The starting design is a 126-residue nanobody directed at a regulatory protein from Pseudonocardiaceae, or possibly one domain of it. All structures and binding changes described here are a computer model's predictions, not laboratory observations.

Target sequence: MRLLIDTSRVQFQVSKVGPKTDQNGVQRMERNTNVPMWSVQLVAMDDSGAEVINVTVTAPQPPKVDVGTSVNAVELQAIPWAQNGKNGVAYRASEIKQVTASKSSSSAASS

Starting nanobody: EVQLVESGGGLVQPGGSLRLSCAASGRTFSSLTMAWYRQAPGKGRELVAGITSRGTTIYADSVKGRFTISRDNAKNTLYLQMNSLRPEDTAVYYCAALLSSSLFVDAWLEESFKYWGQGTLVTVSS

The two are predicted to dock like this:
Amino acid sequence: MRLLIDTSRVQFQVSKVGPKTDQNGVQRMERNTNVPMWSVQLVAMDDSGAEVINVTVTAPQPPKVDVGTSVNAVELQAIPWAQNGKNGVAYRASEIKQVTASKSSSSAASS
Amino acid sequence: EVQLVESGGGLVQPGGSLRLSCAASGRTFSSLTMAWYRQAPGKGRELVAGITSRGTTIYADSVKGRFTISRDNAKNTLYLQMNSLRPEDTAVYYCAALLSSSLFVDAWLEESFKYWGQGTLVTVSS
């Protein structure tokens, strides 16, 4: 079941971007398409603090985002899973797009 | 120790609107992550929408853009505004809750929710 997350009340900042790898360090590919999978670590923030989530993006090239920048997670989905008495949530987005350069001085100095 | 009571169900024509309410009593409402589930005849229960205790909302793809989940912590009440209703929205709607302070809930599975209401019937029929 696909759960669409409304991110309008959450700010995201990239803390890490790289290939999504298996336990041997080999980049994972989307099963039927063989398109590379990327892991984007986001710091999700609201008025009460921050949490880290890892978001998978499937794309031929790495997402065009810089560490420390504010981004939108396009079509952010939660995919609940349960296996062997464990459960959790996998996060996927169709795209991660830079919105505003959050680590630059322009946001604080200009307006 | 949390009790949940739904209201607002009824018969409505396609394209119509309804607002469901879920009154909560017992433990502190502001610490609950809450959701609406529905069960259509002959089907299992499915998640419709959720809202974390910190206000993050999620929606099933089939209702996105038509339904809005909200909460009023002062009134200990969860809401589901249902617009542009379709016959396939016909179901018993359940309010569910679990204790969580996370911005994103670790799981959105039916078995993760500890507290459940009795359900309210929504029928969309022309």
């Amino acid at each position: 079941m696909r759960l669409l997350i409304d991110t309008s009340r959450v700010q995201f900042q990239v803390s890490k971007v790289g290939p999504k790898t298996d336990q041997n360090g080999v980049q994972r590919m989307e099963r039927n398409t063989n398109v590379p999978m990327w892991s984007v670590q986001l710091v999700a923030m609201d008025d009460s603090g921050a949490e880290v989530i890892n978001v998978t993006v499937t794309a031929p090239q790495p997402p065009k985002v810089d560490v420390g920048t504010s981004v939108n997670a396009v079509e952010l989905q939660a995919i609940p899973w349960a296996q062997n008495g464990k459960n959790g949530v996998a996060y996927r987005a169709s795209e991660i797009k830079q919105v505003t350069a959050s680590k630059s001085s322009s946001s604080a100095a200009s307006s | 120790e949390v009790q949940l009571v739904e209201s607002g169900g009824g018969l409505v024509q396609p394209g119509g609107s309804l607002r469901l309410s879920c009154a909560a009593s017992g433990r502190t409402f502001s610490s609950l992550t809450m959701a609406w589930y529905r069960q259509a005849p002959g089907k299992g229960r499915e998640l419709v929408a959720g809202i974390t205790s910190r206000g993050t909302t999620i929606y099933a793809d089939s209702v996105k853009g038509r339904f809005t989940i909200s909460r009023d912590n002062a009134k200990n009440t969860l809401y589901l505004q249902m617009n542009s209703l379709r016959p396939e929205d016909t179901a018993v709607y359940y309010c569910a809750a679990l204790l969580s302070s996370s911005l994103f809930v670790d799981a959105w599975l039916e078995e993760s929710f500890k507290y459940w209401g009795q359900g309210t019937l929504v029928t969309v029929s022309s």

Numbering is sequential along each chain and follows no antibody scheme. The binder's CDR2 lies along the target's N-terminal stretch: Thr57 and Tyr59 pair backbones with target Asp6 and Leu4, while Ile58 rests on target Leu3 and Ile5. Binder Arg54 forms salt bridges with target Asp46 and Glu51, as framework Asp61 does with target Arg2. From CDR3, Leu103, Phe104, Trp108 and Leu109 cover a largely nonpolar surface.

Each trial mutates the best binder so far, called the template.

Trial 1 makes p.Arg54Trp. Besides bridging to target Asp46 and Glu51, the arginine touches target Ser48 and hydrogen-bonds to the backbone of target Gly49. Is the variant predicted to at least equal the template?

Result: No, it falls far short. No reliable bound arrangement emerges. Tryptophan is bulky and uncharged, so it probably cannot replace arginine against this acidic patch.

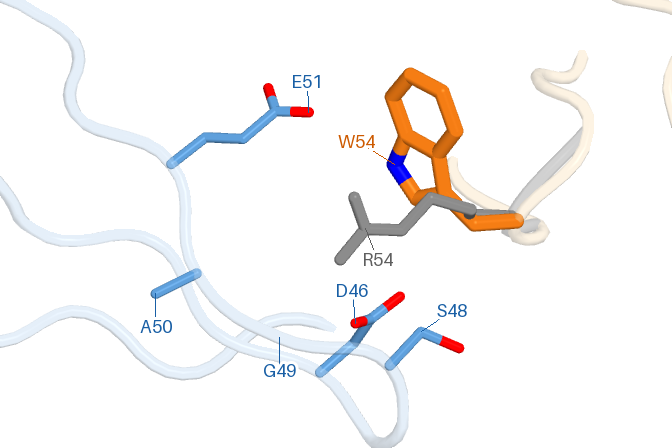
The p.Arg54Trp variant is overlaid on the template's pose near target Asp46 and Glu51, with the old side chain gray, the new one orange and target residues blue. The close-ups each come from a single predicted structure, whose polar contacts are dashed; only those that persist from model to model count as bonds in the text.

Trial 2 combines p.Leu103Tyr and p.Leu109Phe in CDR3. Leu103 lies against target Val10, Ala44, Asp46 and Glu51, and Leu109 against target Pro80 and Asn87. Would the modelled variant bind less well than the template?

Result: Yes, it is predicted to bind less well. Its placement is uncertain. Aromatic rings may be too large for these leucine sites, though either mutation could be responsible.

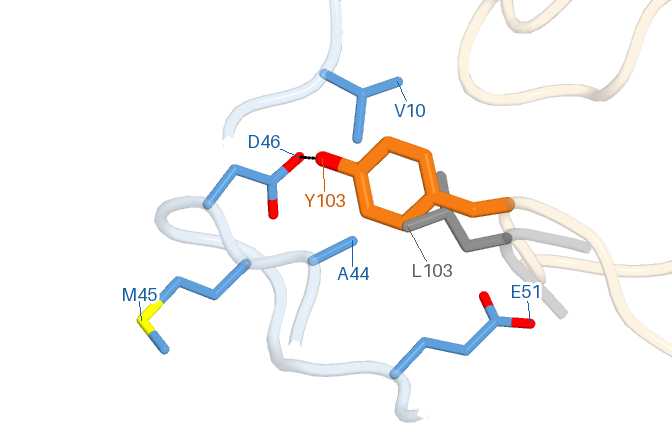
The p.Leu103Tyr site is shown with target Val10, Ala44, Asp46 and Glu51.

Trial 3 pairs p.Ile58Tyr with p.Leu109Tyr. Ile58 touches target Leu3 and Ile5, while Leu109 meets target Pro80 and Asn87. Suppose a colleague expects poorer binding: does the prediction agree?

Result: Yes, predicted binding is far poorer. The model cannot settle on a position for the binder. Crowding by either tyrosine is plausible, but their effects cannot be separated.

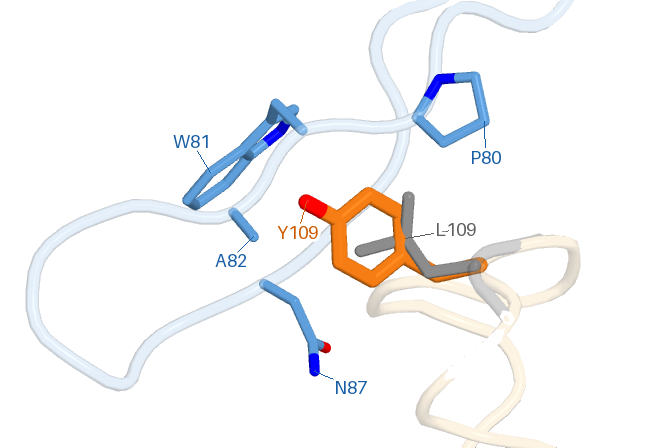
The p.Leu109Tyr mutation is overlaid on the template's pose beside target Pro80 and Asn87.

Trial 4 makes p.Thr56Ile in CDR2, where the threonine only grazes target Ile5, Asp6 and Val10. Should we worry about the predicted binding?

Result: No, it is expected to improve, and this variant becomes the template. Ile56 now rests against target Val10. Trading a hydroxyl for more hydrocarbon probably turns a marginal touch into useful hydrophobic packing.

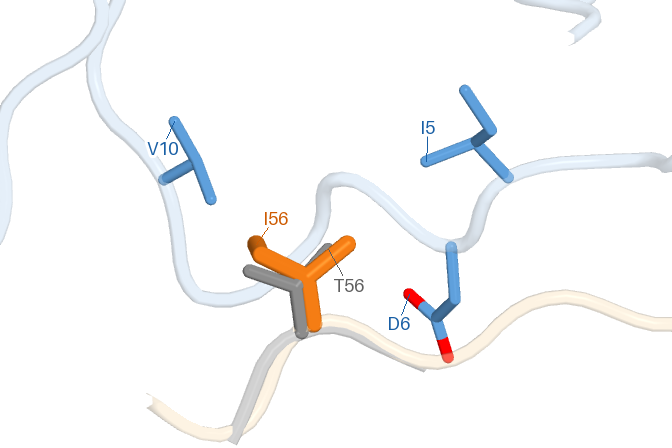
The p.Thr56Ile site appears with target Ile5, Asp6 and Val10.

Trial 5 introduces p.Arg54Asn and p.Ser102Arg. Arg54 pairs with target Asp46 and Glu51, whereas Ser102 in CDR3 just brushes that glutamate. After these mutations, does computed binding go down?

Result: Yes, it drops sharply in the prediction. There is no dependable structure to inspect. Short, neutral asparagine cannot form salt bridges, and an arginine elsewhere apparently fails to compensate or does harm itself.

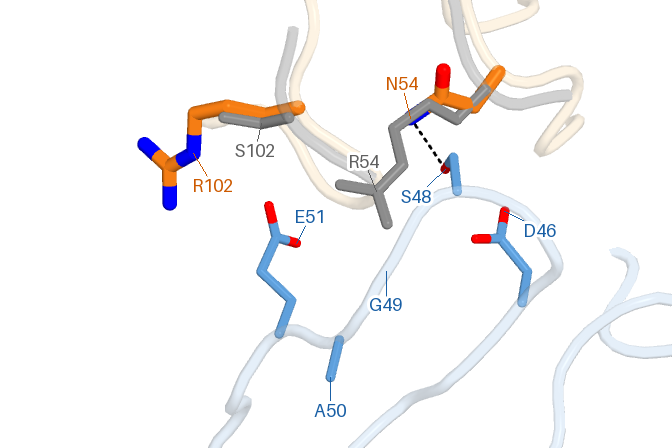
Mutations p.Arg54Asn and p.Ser102Arg are drawn near target Asp46, Ser48 and Glu51.

Trial 6 applies p.Thr57Asn and p.Ile58Asn. Thr57 pairs its backbone with target Asp6, and Ile58 covers target Leu3 and Ile5. Does the variant retain less predicted affinity than the template?

Result: Yes, it is computed to retain much less. Its contacts cannot be assigned reliably. A polar amide at position 58 may suit those nonpolar neighbours poorly, although position 57 could contribute.

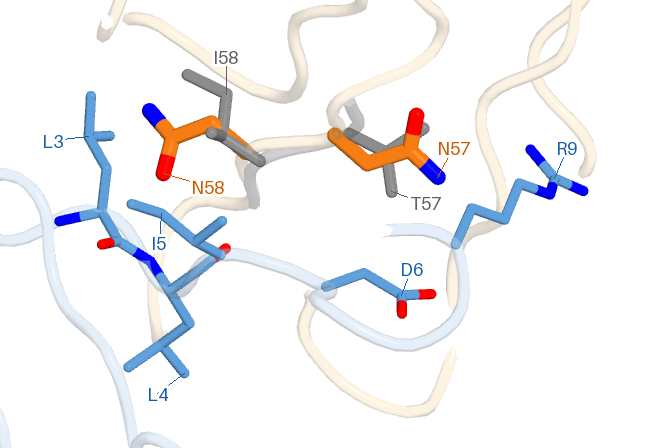
Mutations p.Thr57Asn and p.Ile58Asn are overlaid on the template's pose along target Leu3, Ile5 and Asp6.

Trial 7 joins p.Arg54Lys to p.Leu109Thr. Arg54 engages target Asp46 and Glu51, and in this template Leu109 touches target Pro80, Ala82 and Asn87. Does the modelled variant clear the bar set by the template?

Result: No, it is predicted to miss by a wide margin. No convincing pose is found. Lysine keeps the charge but lacks arginine's broad hydrogen-bonding group, while threonine offers less nonpolar surface than leucine. Either could matter.

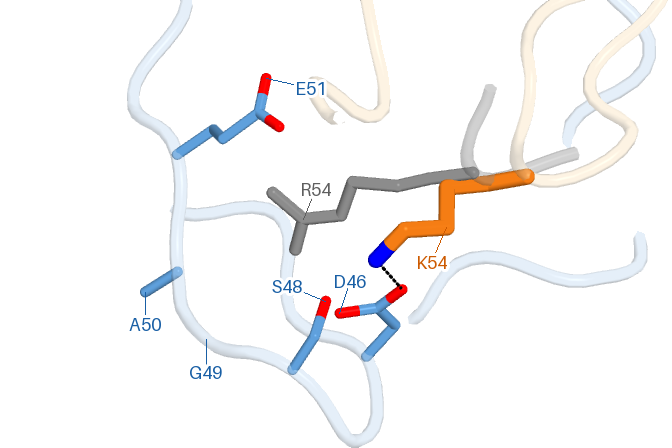
The p.Arg54Lys site is shown with target Asp46, Ser48 and Glu51.

Trial 8 makes p.Leu103Ile. The leucine contacts target Val10, Ala44, Asp46 and Glu51, with a backbone hydrogen bond to the last. Would the variant be expected to bind less well?

Result: No, predicted binding is about the same, and the template stays. Ile103 keeps the hydrogen bond and its contacts with the acids but leaves target Val10 and Ala44. Binder Arg54 also loses its bridge to target Glu51. A similarly sized aliphatic side chain seems adequate despite these losses.

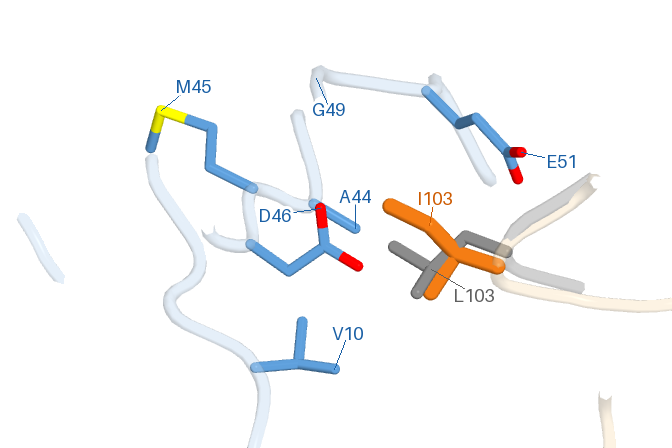
The p.Leu103Ile site appears among target Val10, Ala44, Asp46 and Glu51.

Trial 9 tests p.Leu103Tyr alone, replacing the leucine that sits among target Val10, Ala44, Asp46 and Glu51. Would the model support a colleague who expects weaker binding?

Result: Yes, binding is predicted to be much weaker. The binder has no trustworthy placement. Tyrosine here is thus unfavourable by itself, perhaps because its ring does not fit the space.

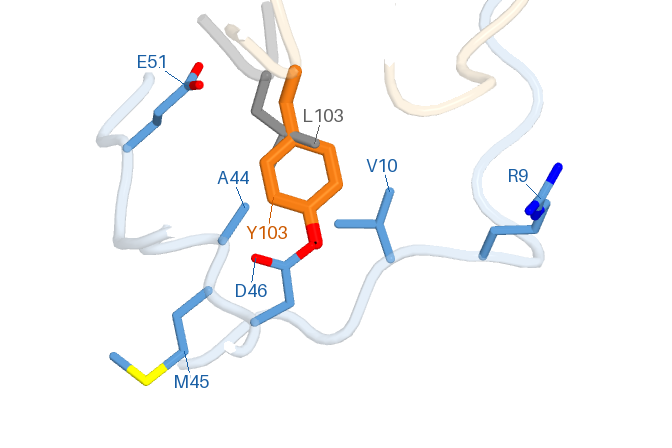
The p.Leu103Tyr mutation is drawn with target Arg9, Val10, Ala44 and Glu51.

Trial 10 combines p.Ser102Tyr and p.Leu103Glu. Ser102 scarcely reaches target Glu51, while Leu103 lies against it and target Val10, Ala44 and Asp46. Is there reason to fear for the modelled binding?

Result: Yes, it is predicted to worsen greatly. The bound geometry is unresolved. Glutamate would probably be repelled by the target's acids, and the tyrosine may add crowding.

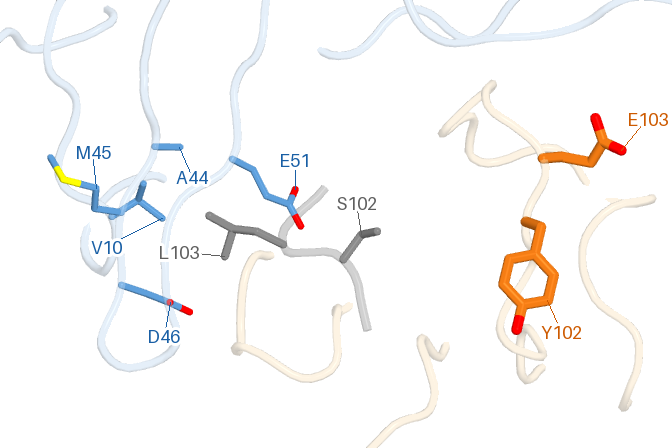
Mutations p.Ser102Tyr and p.Leu103Glu are overlaid on the template's pose near target Asp46 and Glu51.

Trial 11 makes p.Leu103Arg, at the same leucine bordering target Val10, Ala44, Asp46 and Glu51. Does predicted binding fall after this mutation?

Result: Yes, computed binding goes down. No firm pose emerges. Even with acids nearby, this site seems to prefer a compact nonpolar side chain to a long positive one.

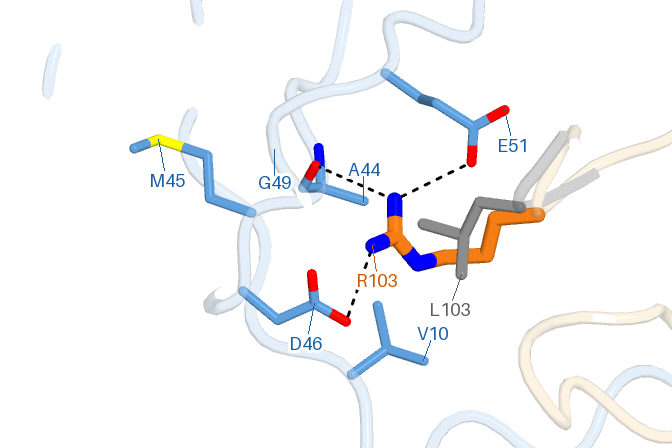
The p.Leu103Arg site is shown with target Val10, Ala44, Asp46 and Glu51.

Trial 12 brings together p.Phe104Leu and p.Phe113Tyr in CDR3. Phe104 nestles among target Ile5, Phe12, Ala44, Ile53 and Tyr91, whereas Phe113 has no consistent target contact. Does the variant keep less computed affinity?

Result: Yes, it is predicted to keep far less. The model cannot place it securely. Leucine may underfill the hydrophobic hollow in this template, but neither mutation is tested alone.

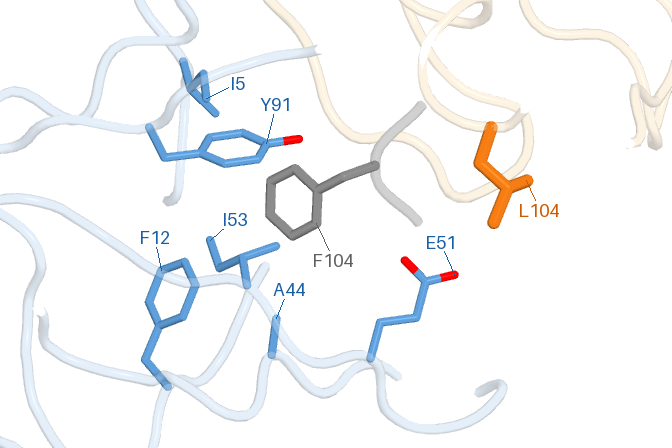
The p.Phe104Leu mutation is overlaid on the template's pose among target Ile5, Phe12, Ile53 and Tyr91.

Trial 13 introduces p.Ile58Ala and p.Glu111Ser. Ile58 rests on target Leu3 and Ile5, and Glu111 in CDR3 makes no lasting contact. Is the variant predicted to be at least as good as the template?

Result: Yes, it surpasses the template in the prediction and replaces it. Ala58 still touches target Ile5, and Ser111 hydrogen-bonds to target Asn87. Binder Arg54 loses its bridge to target Glu51, and binder Asp106 its backbone pairing with target Val89. The new bond, the removed charge or an easier fit at position 58 may outweigh those losses.

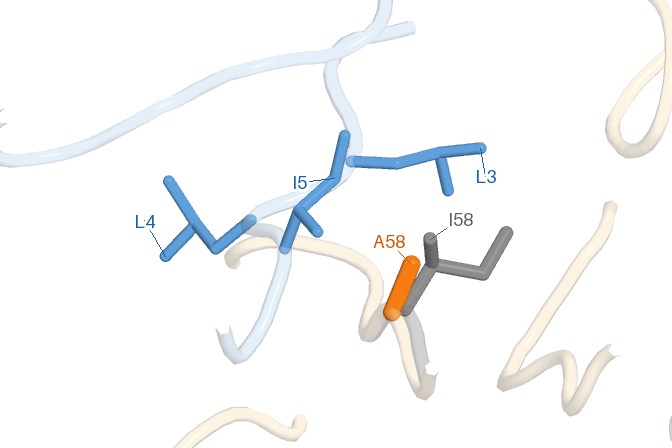
The p.Ile58Ala site appears beside target Leu3, Leu4 and Ile5.

Trial 14 pairs p.Thr57Pro with p.Phe104Leu. Thr57 bonds through its backbone to target Asp6, and Phe104 now contacts target Ile5, Val10, Phe12, Ala44, Ile53 and Tyr91. Would the modelled variant bind less well?

Result: No, it is expected to bind better, and both mutations enter the template. Pro57 keeps the backbone bond and also leans on target Asp6. Leu104 covers less, touching target Ala44 and Ile53, while framework Leu47 gains contact with target Met1. The contrast with trial 12 suggests that the effect of Leu104 depends on the accompanying mutations.

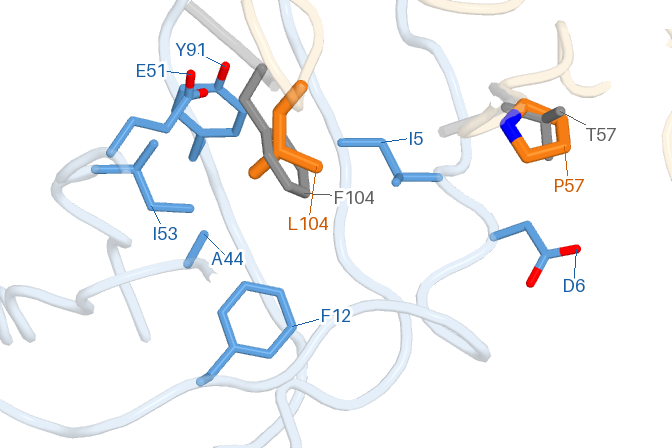
Mutations p.Thr57Pro and p.Phe104Leu are drawn with target Asp6, Phe12, Ala44 and Ile53.

Trial 15 applies p.Pro57Lys and p.Phe113Tyr. Pro57 touches target Asp6 and pairs with its backbone, while Phe113 has no stable partner on the target. A colleague suspects poorer binding: does the model concur?

Result: No, predicted binding is stronger, and the variant becomes the template. Lys57 keeps the backbone bond, and Tyr113 still lacks a regular contact. Elsewhere, binder Asp61 pairs backbones with target Arg2, Ser102 hydrogen-bonds to target Glu51, and Leu104 reaches target Val10, though Leu47 leaves target Met1. The interface may have resettled, but the contacts do not reveal which mutation helps.

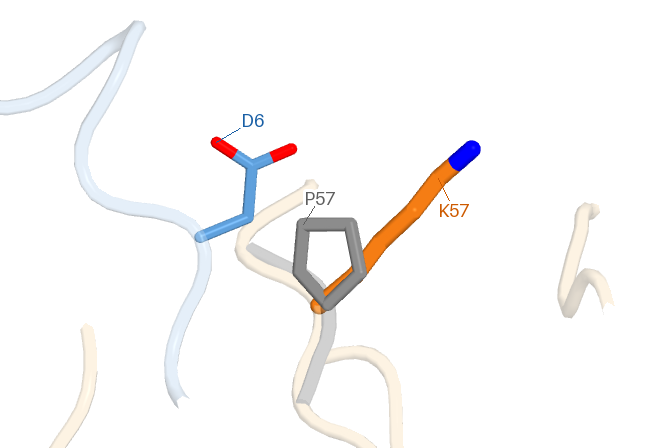
The p.Pro57Lys site is shown beside target Asp6.

Trial 16 combines p.Leu104Ile and p.Leu109His. Leu104 currently touches target Val10, Phe12 and Ile53, and Leu109 lies along target Asn87, Gly88 and Val89. Should we be concerned for the computed binding?

Result: Yes, it is predicted to worsen, so the template stays. Ile104 trades target Val10 for Ala44. His109 touches target Pro80 and Asn87 and hydrogen-bonds to the backbone of target Trp81. These contacts apparently do not repay the packing given up.

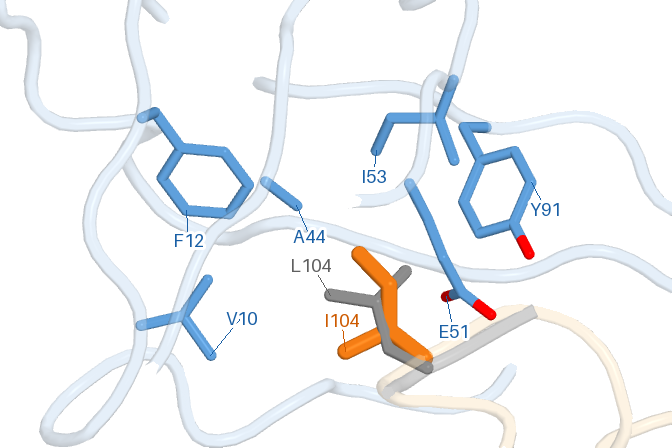
The p.Leu104Ile site appears among target Val10, Phe12, Ala44 and Ile53.

Trial 17 makes p.Tyr59Val in CDR2, where the tyrosine pairs backbones with target Leu4. Does modelled binding decline?

Result: No, it is predicted to stay about level, and the template is kept. Val59 makes the same bond, suggesting that this position works mainly through its backbone.

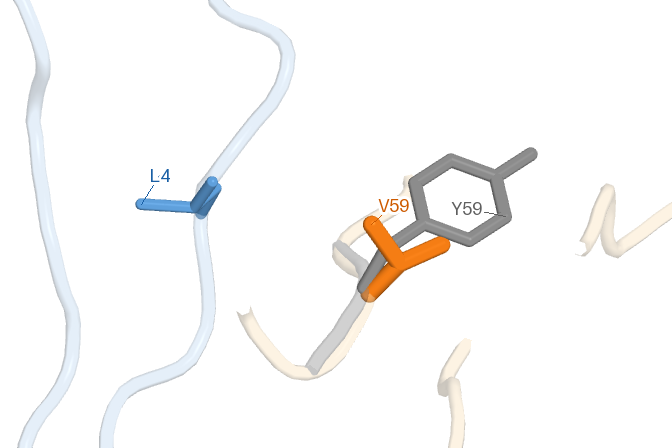
The p.Tyr59Val site is drawn beside target Leu4.

Trial 18 makes p.Leu104Gly. The leucine sits against target Val10, Phe12 and Ile53, with backbone hydrogen bonds to target Glu51 and Tyr91. Does the variant retain less predicted affinity?

Result: Yes, far less by computation, and the template stands. Gly104 only skims target Glu51 and Tyr91, and contacts shift at binder Arg54, Ile56 and Leu103. Removing the side chain probably empties the hydrophobic hollow and loosens the loop.

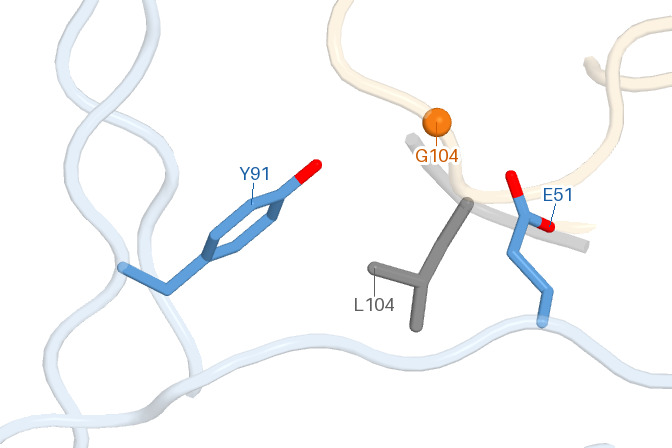
The p.Leu104Gly site is shown with target Glu51 and Tyr91, with the template overlaid on the variant's pose.

The best design overall comes from trial 15 and is predicted to bind far better than the start. Relative to the start, it carries p.Thr56Ile, p.Thr57Lys, p.Ile58Ala, p.Phe104Leu, p.Glu111Ser and p.Phe113Tyr.

Final nanobody: EVQLVESGGGLVQPGGSLRLSCAASGRTFSSLTMAWYRQAPGKGRELVAGITSRGIKAYADSVKGRFTISRDNAKNTLYLQMNSLRPEDTAVYYCAALLSSSLLVDAWLESSYKYWGQGTLVTVSS

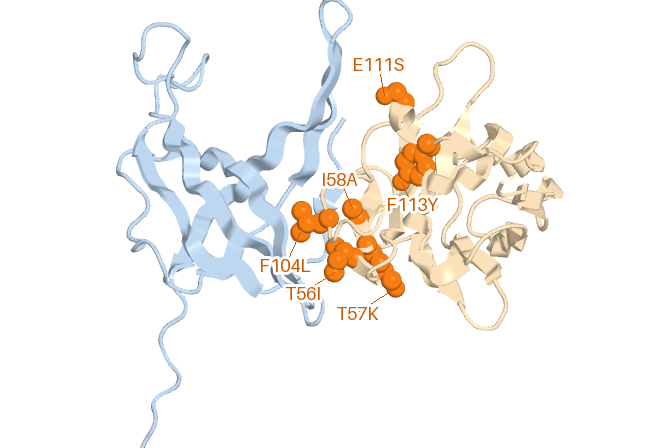
The whole final complex shows the target in pale blue and the binder in pale orange, with side chains that differ from the start as orange spheres.

For this target, the predictions favor a binder whose backbone at positions 57, 59 and 61 pairs with target Asp6, Leu4 and Arg2, with some freedom of side chain at 57 and 59. They favor arginine at 54 facing target Asp46, and isoleucine at 56 against target Val10, the only gain traced to a single mutation. Small residues at 58 and 111 are favored as a pair, whereas tyrosine or asparagine at 58 appears only in much poorer double mutants.

In CDR3, the predictions favor leucine or isoleucine at 103 and argue against aromatic or charged residues there. Position 104 calls for a substantial hydrophobic side chain against target Phe12 and Ile53, leucine or phenylalanine depending on context, and glycine should be avoided. Trp108, never varied, and Leu109 complete the nonpolar face. Every variant replacing Leu109 fares worse, although each also carries another mutation, so keeping it is the cautious choice.